# Exploring an antibody interface with a sigma-70 region 4 protein

The target was an RNA polymerase sigma-70 region 4 domain-containing protein from Gammaproteobacteria.

Target sequence: MKKSTRAEIDAQISALATGVTLTAQAIQQQKALSNATAKATWETLSRREKPVFVKSLRGDGYTQSEIGEMVGRSQSAISQYEKKYDSQNPKKDD

Starting antibody Fv: VH: EVQLVESGGGLVQPGGSLRLSCAASGYISFLVLIHWVRQAPGKGLEWVARVVPGFDIISYNQKFKGRFTLSVDNSKNTAYLQMNSLRAEDTAVYYCAREFLSWWGQGTLVTVSS VL: DIQMTQSPSSLSASVGDRVTITCRSSQSIDDDDGYTRLHWYQQKPGKAPKLLIYTVSNLQSGVPSRFSGSGSGTDFTLTISSLQPEDFATYFCSQLYDATQTFGQGTKVEIK

Here is the predicted structure of the unmutated complex.
């Protein structure tokens, strides 16, 4: 499930990039739309939901810096959300 | 840009059930936070539930006491609102909307009547 | 739940009038993440609501600059500086701060 989220983003980007008429500008526009959507969702999430969102993306292999870029926050802010999740929600690492 | 398409409204008798759909389509639709909001004829707006389909993040208005259940089909990026034990007061237009309610669908009418 | 109370419930106004609508929450909705999730919507008969102002004072793209928002804590205001014919509608505030999100009861703005 977590890997499917990153894989879905990558698959959509790859599918667009394999189009015969795609340009570097079109690829950059798709990346910008991805970040705009993630940022809008992020700004809607509650204090309790933001740690879950961060942890889910971390589990899908996104770095804290990548998540920060997606949602318009610093890496250190993302790190604090991940720490909040870990301290309050013991994770099963199995 | 992500588009939302509502469907599933109709006429149902009291005590009946109905399932509404809100399909998110377009690029990166699984990141989109989706709400259900309803409006009874001539009345105000009432928030029902929300979900981020790809993330297991679901919240409910507790007023509905488990009669309404939100589920997702991640392969279709679709949120479903299952409405059970319907009553006349559940008659409303049901909207789906994105994020901080920044875009709203056209709504689907649910009528609960004998 | 956080109750949102709008005032007035309805008003009559002429084109060119300055219109002020207030929204009061039953408790502070200022958040420690720097966002106050108080939003304003316009709804015309038979249509879905449309976002006007988000996070208290930010104008949504495509919304005329005669609309503005202000406030903090529990008291919030939507202002239309010079009412136009297309502005006759019902206006709602909402809070998305709490787990259960709520709306004001609406303010109907009618032509005088």
């Amino acid at each position: 499930m977590k890997k499917s989220t990153r894989a879905e983003i990558d698959a959509q980007i790859s599918a667009l990039a394999t189009g015969v008429t795609l340009t570097a500008q079109a690829i950059q526009q798709q990346k910008a739309l991805s970040n705009a959507t993630a940022k809008a969702t992020w700004e809607t999430l509650s204090r309790r939901e933001k740690p879950v969102f961060v942890k889910s993306l971390r589990g899908d292999g996104y770095t804290q810096s990548e998540i920060g870029e997606m949602v318009g926050r610093s890496q250190s802010a993302i790190s604090q959300y991940e720490k909040k999740y870990d301290s309050q929600n013991p994770k099963k690492d199995d | 840009e992500v588009q939302l398409v509502e469907s599933g409204g109709g006429l149902v008798q009291p005590g009946g059930s109905l399932r509404l759909s809100c399909a998110a389509s377009g690029y990166i639709s699984f990141l989109v936070l989706i709400h259900w909001v309803r409006q009874a004829p001539g009345k105000g707006l009432e928030w029902v539930a929300r979900v981020v389909p790809g993330f297991d993040i679901i919240s409910y208005n507790q007023k509905f006491k488990g009669r309404f259940t939100l589920s997702v089909d991640n392969s279709k990026n679709t949120a479903y609102l299952q409405m059970n034990s319907l009553r006349a007061e559940d008659t409303a237009v049901y909207y789906c909307a994105r994020e901080f309610l920044s875009w709203w669908g056209q709504g689907t009418l649910v009528t609960v009547s004998s | 739940d956080i109750q949102m109370t709008q005032s007035p419930s309805s008003l009559s106004a002429s084109v060119g009038d300055r219109v002020t609508i207030t929204c009061r929450s039953s408790q502070s909705i200022d958040d420690d993440d720097g966002y106050t999730r108080l939003h304003w919507y316009q709804q015309k008969p038979g249509k879905a609501p449309k976002l006007l102002i988000y996070t208290v004072s930010n104008l949504q793209s495509g919304v005329p600059s005669r609309f503005s928002g202000s406030g903090s804590g529990t008291d919030f205001t939507l202002t239309i500086s010079s009412l136009q014919p297309e502005d006759f509608a019902t206006y709602f505030c909402s809070q998305l701060y709490d787990a259960t999100q709520t709306f004001g009861q609406g303010t109907k703005v009618e032509i005088k």

Nothing was measured in a lab: all structures and effects on binding are a model's predictions.

## The heavy chain's second and third loops

The first candidate, HC I57W, was predicted to bind worse than the starting design. (HC and LC mark the antibody's heavy and light chains, each numbered sequentially.) HC Ile57, in CDR-H2, had rested against the target's Glu49, Val52 and Phe53. Tryptophan may have been too bulky there, but the model gave no reliable pose to confirm it.

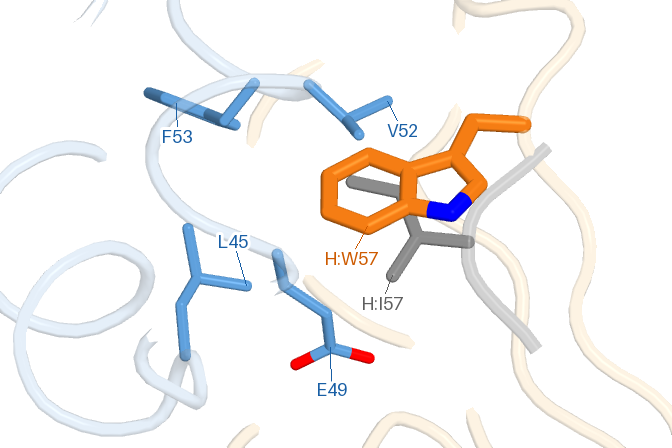
HC I57W beside target Glu49, Val52 and Phe53, with the old side chain in gray, the new one in orange and target residues in blue. Here and below, any dashes link polar atoms that lie close in one sampled model; the description keeps to bonds found in a majority of the models.

HC E99N, in CDR-H3, was expected to hurt badly. The original glutamate lay against target Ala40 without forming a salt bridge to the target. That modest contact did not explain so large a loss, and the variant's placement was uncertain.

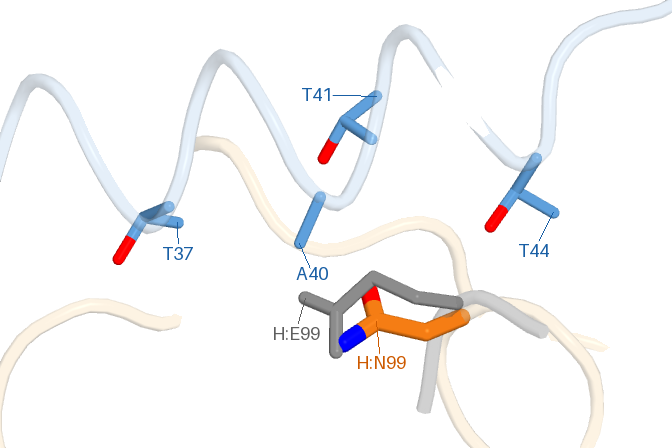
HC E99N with target Thr37, Ala40, Thr41 and Thr44.

With HC E99L, the antibody was predicted to bind worse than the start. Leucine might seem a natural neighbor for target Ala40, yet no dependable pose emerged. Since both a polar and a nonpolar replacement fell short, the glutamate's charge or shape may have supported the loop.

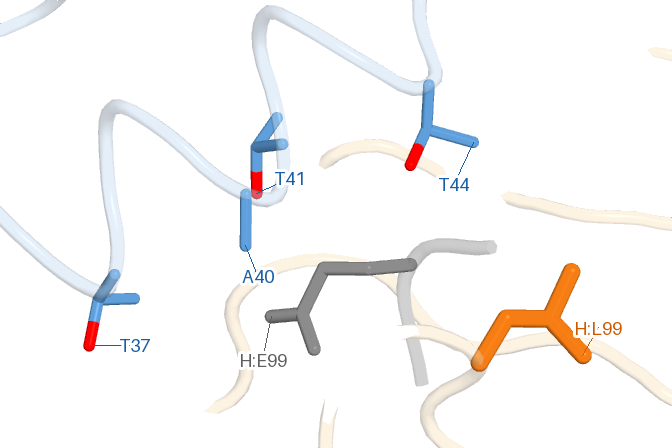
HC E99L laid onto the earlier design's pose, near target Ala40 and Thr41.

Next door, HC F100R was predicted to bind better, and it became the best design so far. Phenylalanine had touched target Ala40 while its backbone hydrogen-bonded to Thr44. Arginine gave up that bond, stayed against Ala40 and formed a salt bridge with target Glu43. Its long stem and positive tip probably suited this pairing of a small nonpolar residue and an acid. HC Glu99 also gained contact with target Thr41, and LC Leu96 with target Thr44.

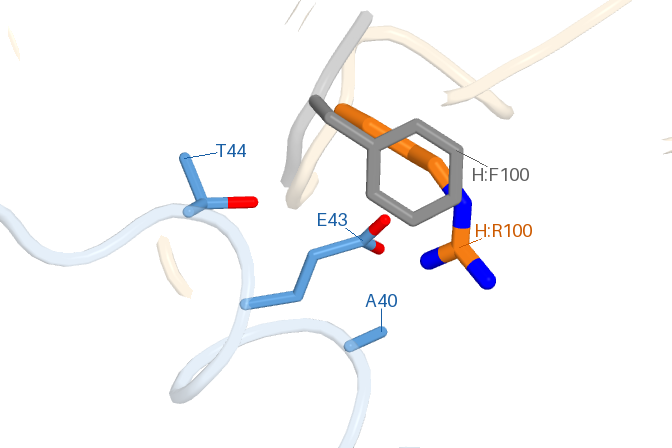
HC F100R with target Ala40, Glu43 and Thr44.

## The target surface from Thr41 to Leu57

Added to that design, HC L33F was expected to hurt severely. HC Leu33, in CDR-H1, had nestled against target Thr41 and Thr44, with a hydrogen bond from its backbone to Thr41. An aromatic ring may not fit where the backbone approaches so closely, though the new complex was too uncertain to tell.

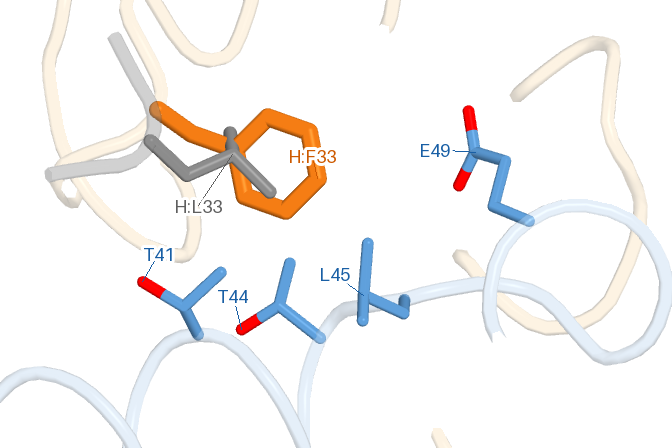
HC L33F among target Thr41, Thr44, Leu45 and Glu49.

The candidate carrying HC S59Y was predicted to bind worse. Serine had hydrogen-bonded to target Glu49. Tyrosine carries its hydroxyl much farther from the backbone and plausibly could not reproduce that bond, but there was no trustworthy pose to inspect.

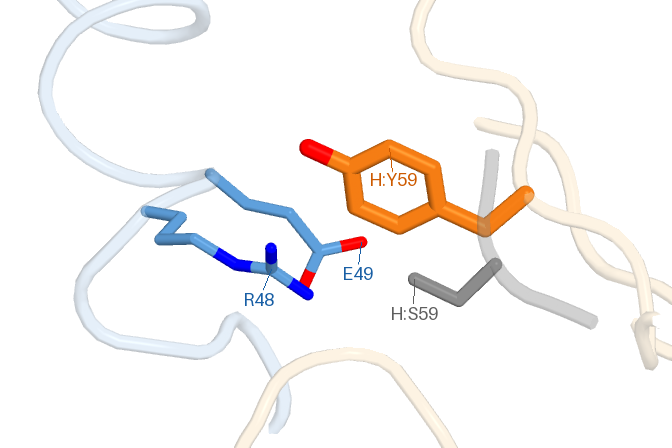
HC S59Y near target Arg48 and Glu49.

HC F55L was expected to help greatly, and it joined HC F100R in the best design so far. Leucine touched the same target residues as phenylalanine: Phe53, Ser56 and Leu57. The antibody shifted, however, bringing HC Ser29 against target Thr37 and HC Phe30 against target Leu57 and Tyr62, while HC Ile57 left target Glu49. A smaller hydrophobic side chain may have let neighboring CDR-H1 settle more closely while still covering the patch.

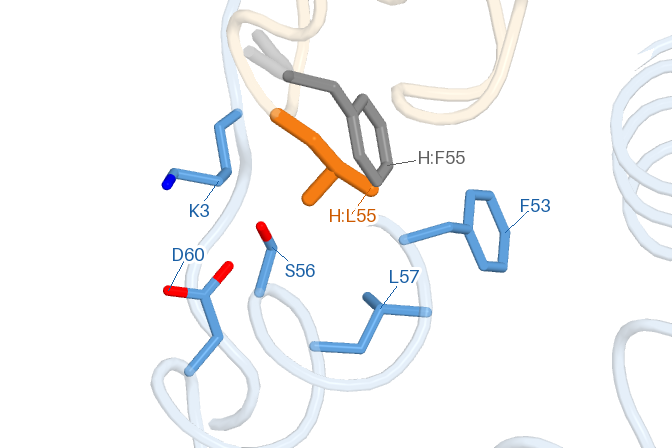
HC F55L with target Phe53, Ser56 and Leu57.

## The light chain loops and CDR-H1

The next candidate combined LC Y35D and LC A99D and was predicted to bind better, so both changes were carried forward. In CDR-L1, LC Tyr35 had leaned on target Glu43, whereas aspartate formed a salt bridge with target Arg73. In CDR-L3, LC Ala99 had no lasting contact, whereas aspartate hydrogen-bonded to target Ser46 and paired with Arg48.

Nearby, LC Asp31 switched from target Arg47 to Lys50, LC Asp32 paired with target Lys84, and LC Asp33 bonded to target Trp42, while LC Tyr97 lost a hydrogen bond to target Arg47. Extra negative charge probably suited this basic surface, although neither change was tried alone to separate their effects.

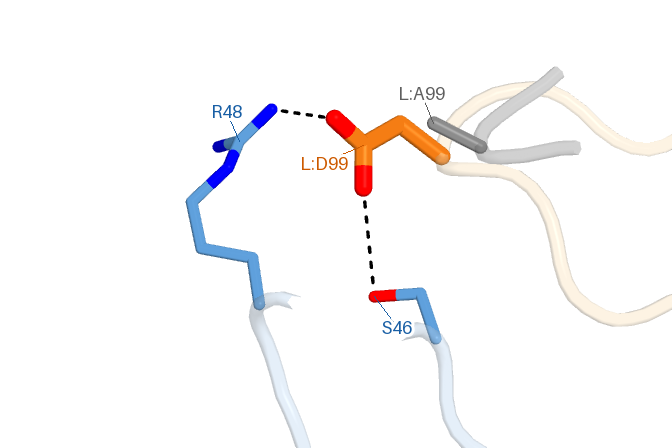
LC A99D beside target Ser46 and Arg48.

Together, HC L31I and LC D32Y were expected to hurt relative to that design. HC Ile31 kept leucine's contacts with target Ala38 and Phe53 and its backbone bond to Thr41, but exchanged Met70 for Thr37. LC Tyr32 gave up the salt bridge to target Lys84 to lie against Arg47 and bond to its backbone. Elsewhere, HC Leu33 lost its hydrogen bond to target Thr41. This candidate alone could not show which change was responsible.

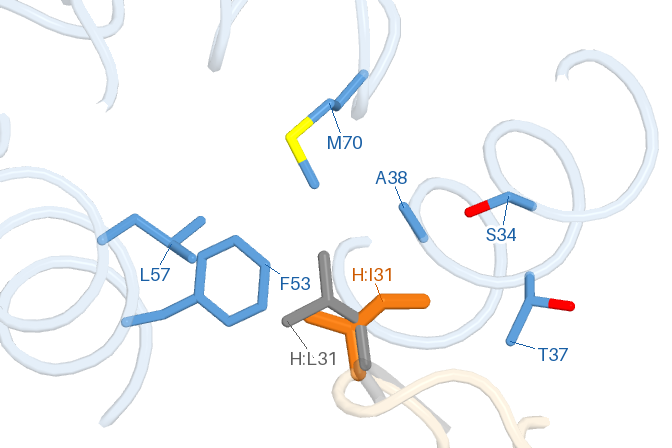
HC L31I with target Thr37, Ala38, Phe53 and Met70.

LC D32E left predicted binding about the same and was not kept. The longer acid paired with target Lys50 instead of Lys84. LC Arg37 gained contact with target Thr44, while LC Tyr97 drew away from target Leu45 and Ser46. With several basic residues within reach, one partner may have been about as useful as another.

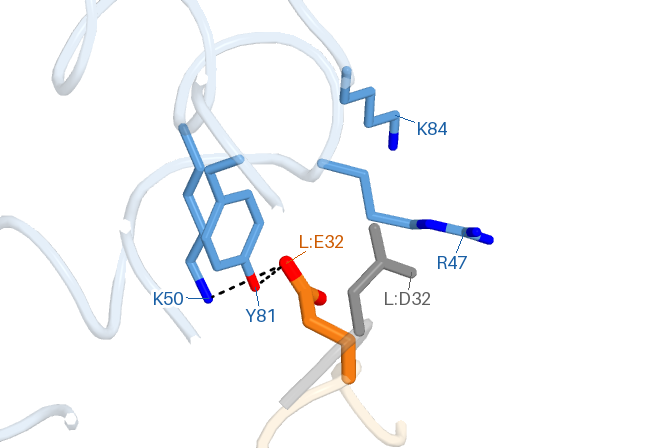
LC D32E among target Arg47, Lys50, Tyr81 and Lys84.

HC L33R was predicted to bind far worse. Arginine retained leucine's contacts with target Thr41, bonded to the backbone of Thr44 and formed a salt bridge with Glu49. However, it lost the close fit against target Thr44 and Leu45, and LC Tyr97 also left Leu45. The new polar bonds apparently could not repay the lost packing and the cost of burying a charge. Taken with HC L33F, this suggested a site suited to a nonpolar side chain of leucine's size.

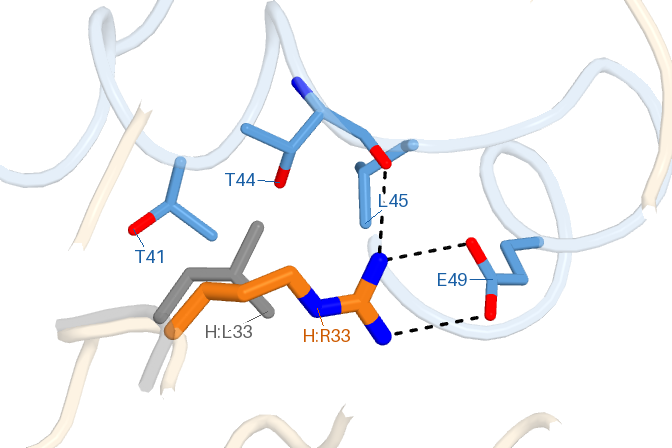
HC L33R with target Thr41, Thr44, Leu45 and Glu49.

On its own, LC D32Y was expected to make little difference, and the best design so far stood. Tyrosine traded the salt bridge with target Lys84 for packing against Arg47. That tolerance pointed to HC L31I as the likelier cause of the earlier pair's decline, perhaps because isoleucine branches nearer the backbone and no longer reached target Met70.

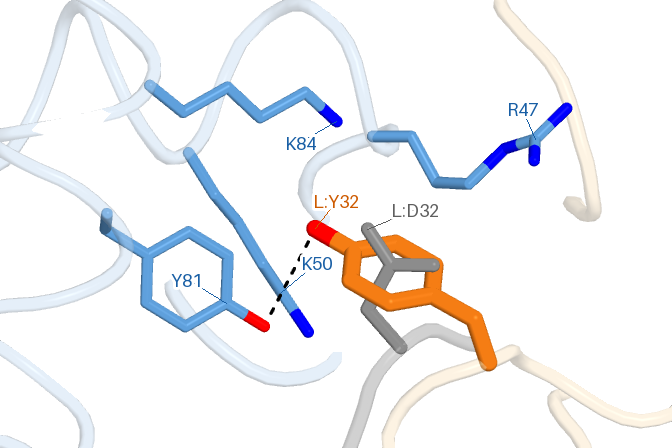
LC D32Y near target Arg47, Lys50 and Lys84.

With LC R37Q, the design was predicted to bind worse. Arginine had lain against target Glu43 and bonded to its backbone, despite sitting near the positive Lys50 and Arg73. Glutamine removed that apparent repulsion and bonded to the target backbone at Glu43, Thr44 and Leu45. Yet LC Asp31 and LC Asp32 lost their salt bridges, and LC Asp33 its bond to target Trp42. The arginine may have helped keep this acidic loop in position.

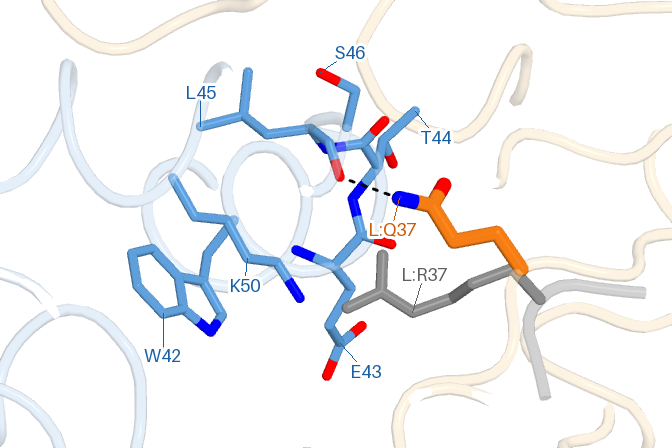
LC R37Q with target Glu43, Thr44, Leu45 and Lys50.

## CDR-H2 and its neighbors

HC R50Y was expected neither to help nor to hurt appreciably, so arginine stayed. Its salt bridge with target Glu49 gave way to tyrosine resting on Leu45 and bonding to the backbone of Ser46. Meanwhile, HC Leu33 and HC Ser59 lost their hydrogen bonds to the target. The gains and losses seemed to cancel.

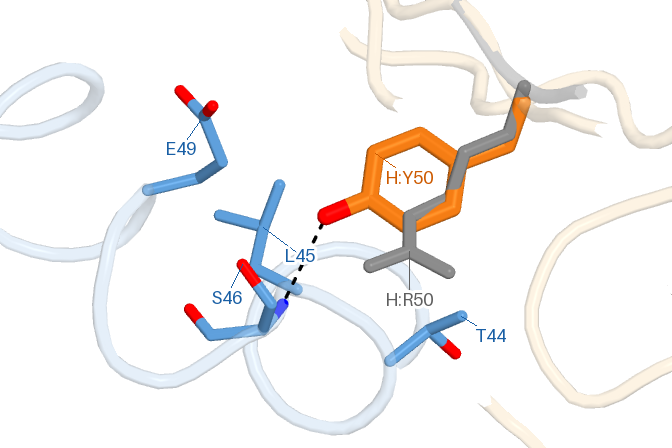
HC R50Y beside target Leu45, Ser46 and Glu49.

The HC L55N candidate was predicted to bind worse. Asparagine still touched target Phe53 and Ser56 and added a hydrogen bond to the serine, but lost Leu57. HC Leu33 also loosened its hold on target Thr41 and Leu45. Because asparagine is close to leucine in size, leucine's success here probably depended on being hydrophobic as well as smaller than phenylalanine.

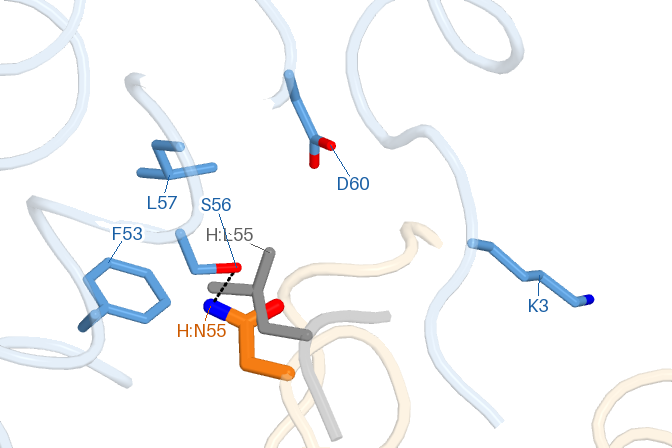
HC L55N with target Phe53, Ser56 and Leu57.

Predicted binding was essentially unchanged by HC D56E, which was set aside. Neither acid made a persistent contact with the target, so the extra length presumably had little to act on.

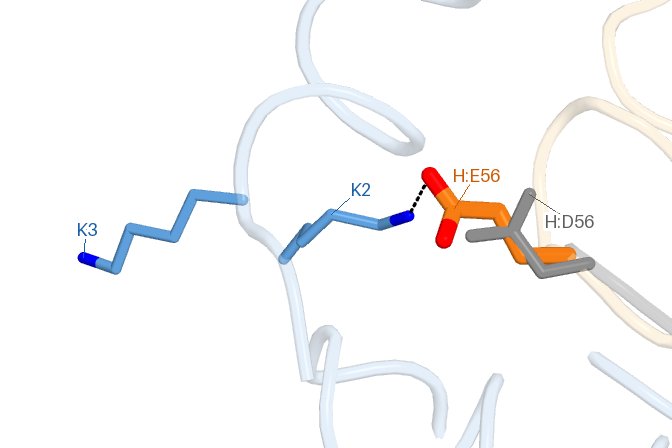
HC D56E with target Lys2 and Lys3.

Combining HC I57N with LC D32E was expected to hurt a great deal. HC Asn57 hydrogen-bonded to target Ser56 but abandoned isoleucine's packing against Val52 and Phe53. LC Glu32 paired with target Arg47 as well as Lys84, and the contacts around it rearranged. Since LC D32E had been roughly neutral alone, the lost hydrophobic contact at HC position 57 was the likelier cause, though the changes could have interacted.

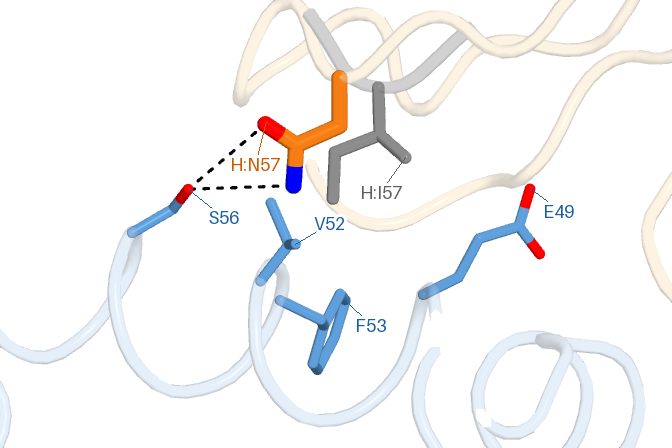
HC I57N near target Val52, Phe53 and Ser56.

A candidate with HC F30S and HC V32D, both in CDR-H1, was predicted to bind worse. Serine had no stable contact where phenylalanine had covered target Leu57 and Tyr62, while aspartate touched target Thr37 as valine had. The antibody moved, HC Leu31 left target Phe53, and LC Asp31 and LC Asp32 lost their salt bridges. Removing the ring, placing a charge against the helix, or both could have been responsible.

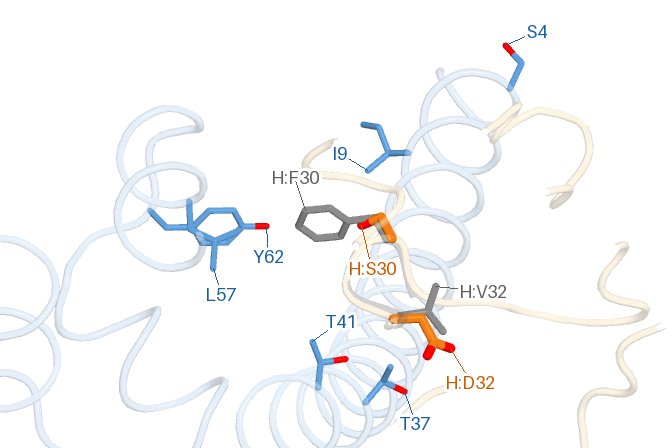
HC F30S and HC V32D with target Thr37, Thr41, Leu57 and Tyr62.

## What this target wants from a binder

The best design overall carried HC F55L, HC F100R, LC Y35D and LC A99D. It was predicted to bind far better than the start, with a confidently modelled interface.

Final antibody Fv: VH: EVQLVESGGGLVQPGGSLRLSCAASGYISFLVLIHWVRQAPGKGLEWVARVVPGLDIISYNQKFKGRFTLSVDNSKNTAYLQMNSLRAEDTAVYYCARERLSWWGQGTLVTVSS VL: DIQMTQSPSSLSASVGDRVTITCRSSQSIDDDDGDTRLHWYQQKPGKAPKLLIYTVSNLQSGVPSRFSGSGSGTDFTLTISSLQPEDFATYFCSQLYDDTQTFGQGTKVEIK

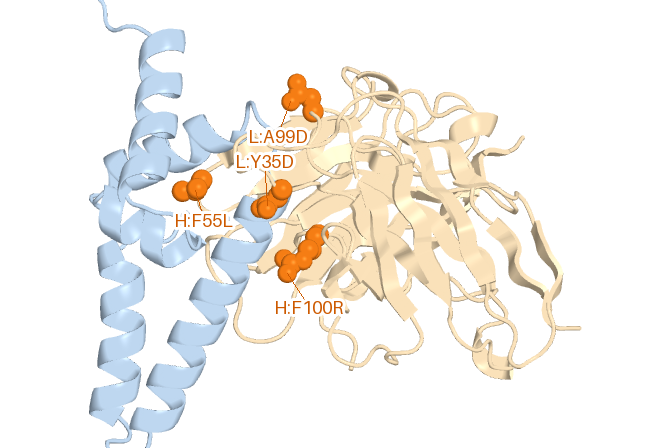
The whole final complex, with the target in pale blue, the antibody in pale orange and side chains that differ from the start as orange spheres.

On the heavy chain, the predictions favored medium-sized hydrophobic side chains: HC Leu55 and HC Ile57 around target Phe53, and HC Leu33 against target Thr41, Thr44 and Leu45. HC Phe30 and HC Leu31 extended this surface, though the evidence for them came from paired changes. In CDR-H3, the predictions favored keeping HC Glu99 and placing HC Arg100 opposite target Glu43.

On the light chain, they favored acids facing the target's basic residues, with LC Asp35 and LC Asp99 together reaching Arg73 and Arg48, and LC Arg37 retained. LC position 32 and HC positions 50 and 56 tolerated the replacements tried.

The changes to avoid, by these predictions, were large aromatic rings at HC positions 33, 55, 57 and 59, and polar or charged replacements within the hydrophobic patch. New hydrogen bonds or salt bridges there did not appear to make up for the packing they displaced.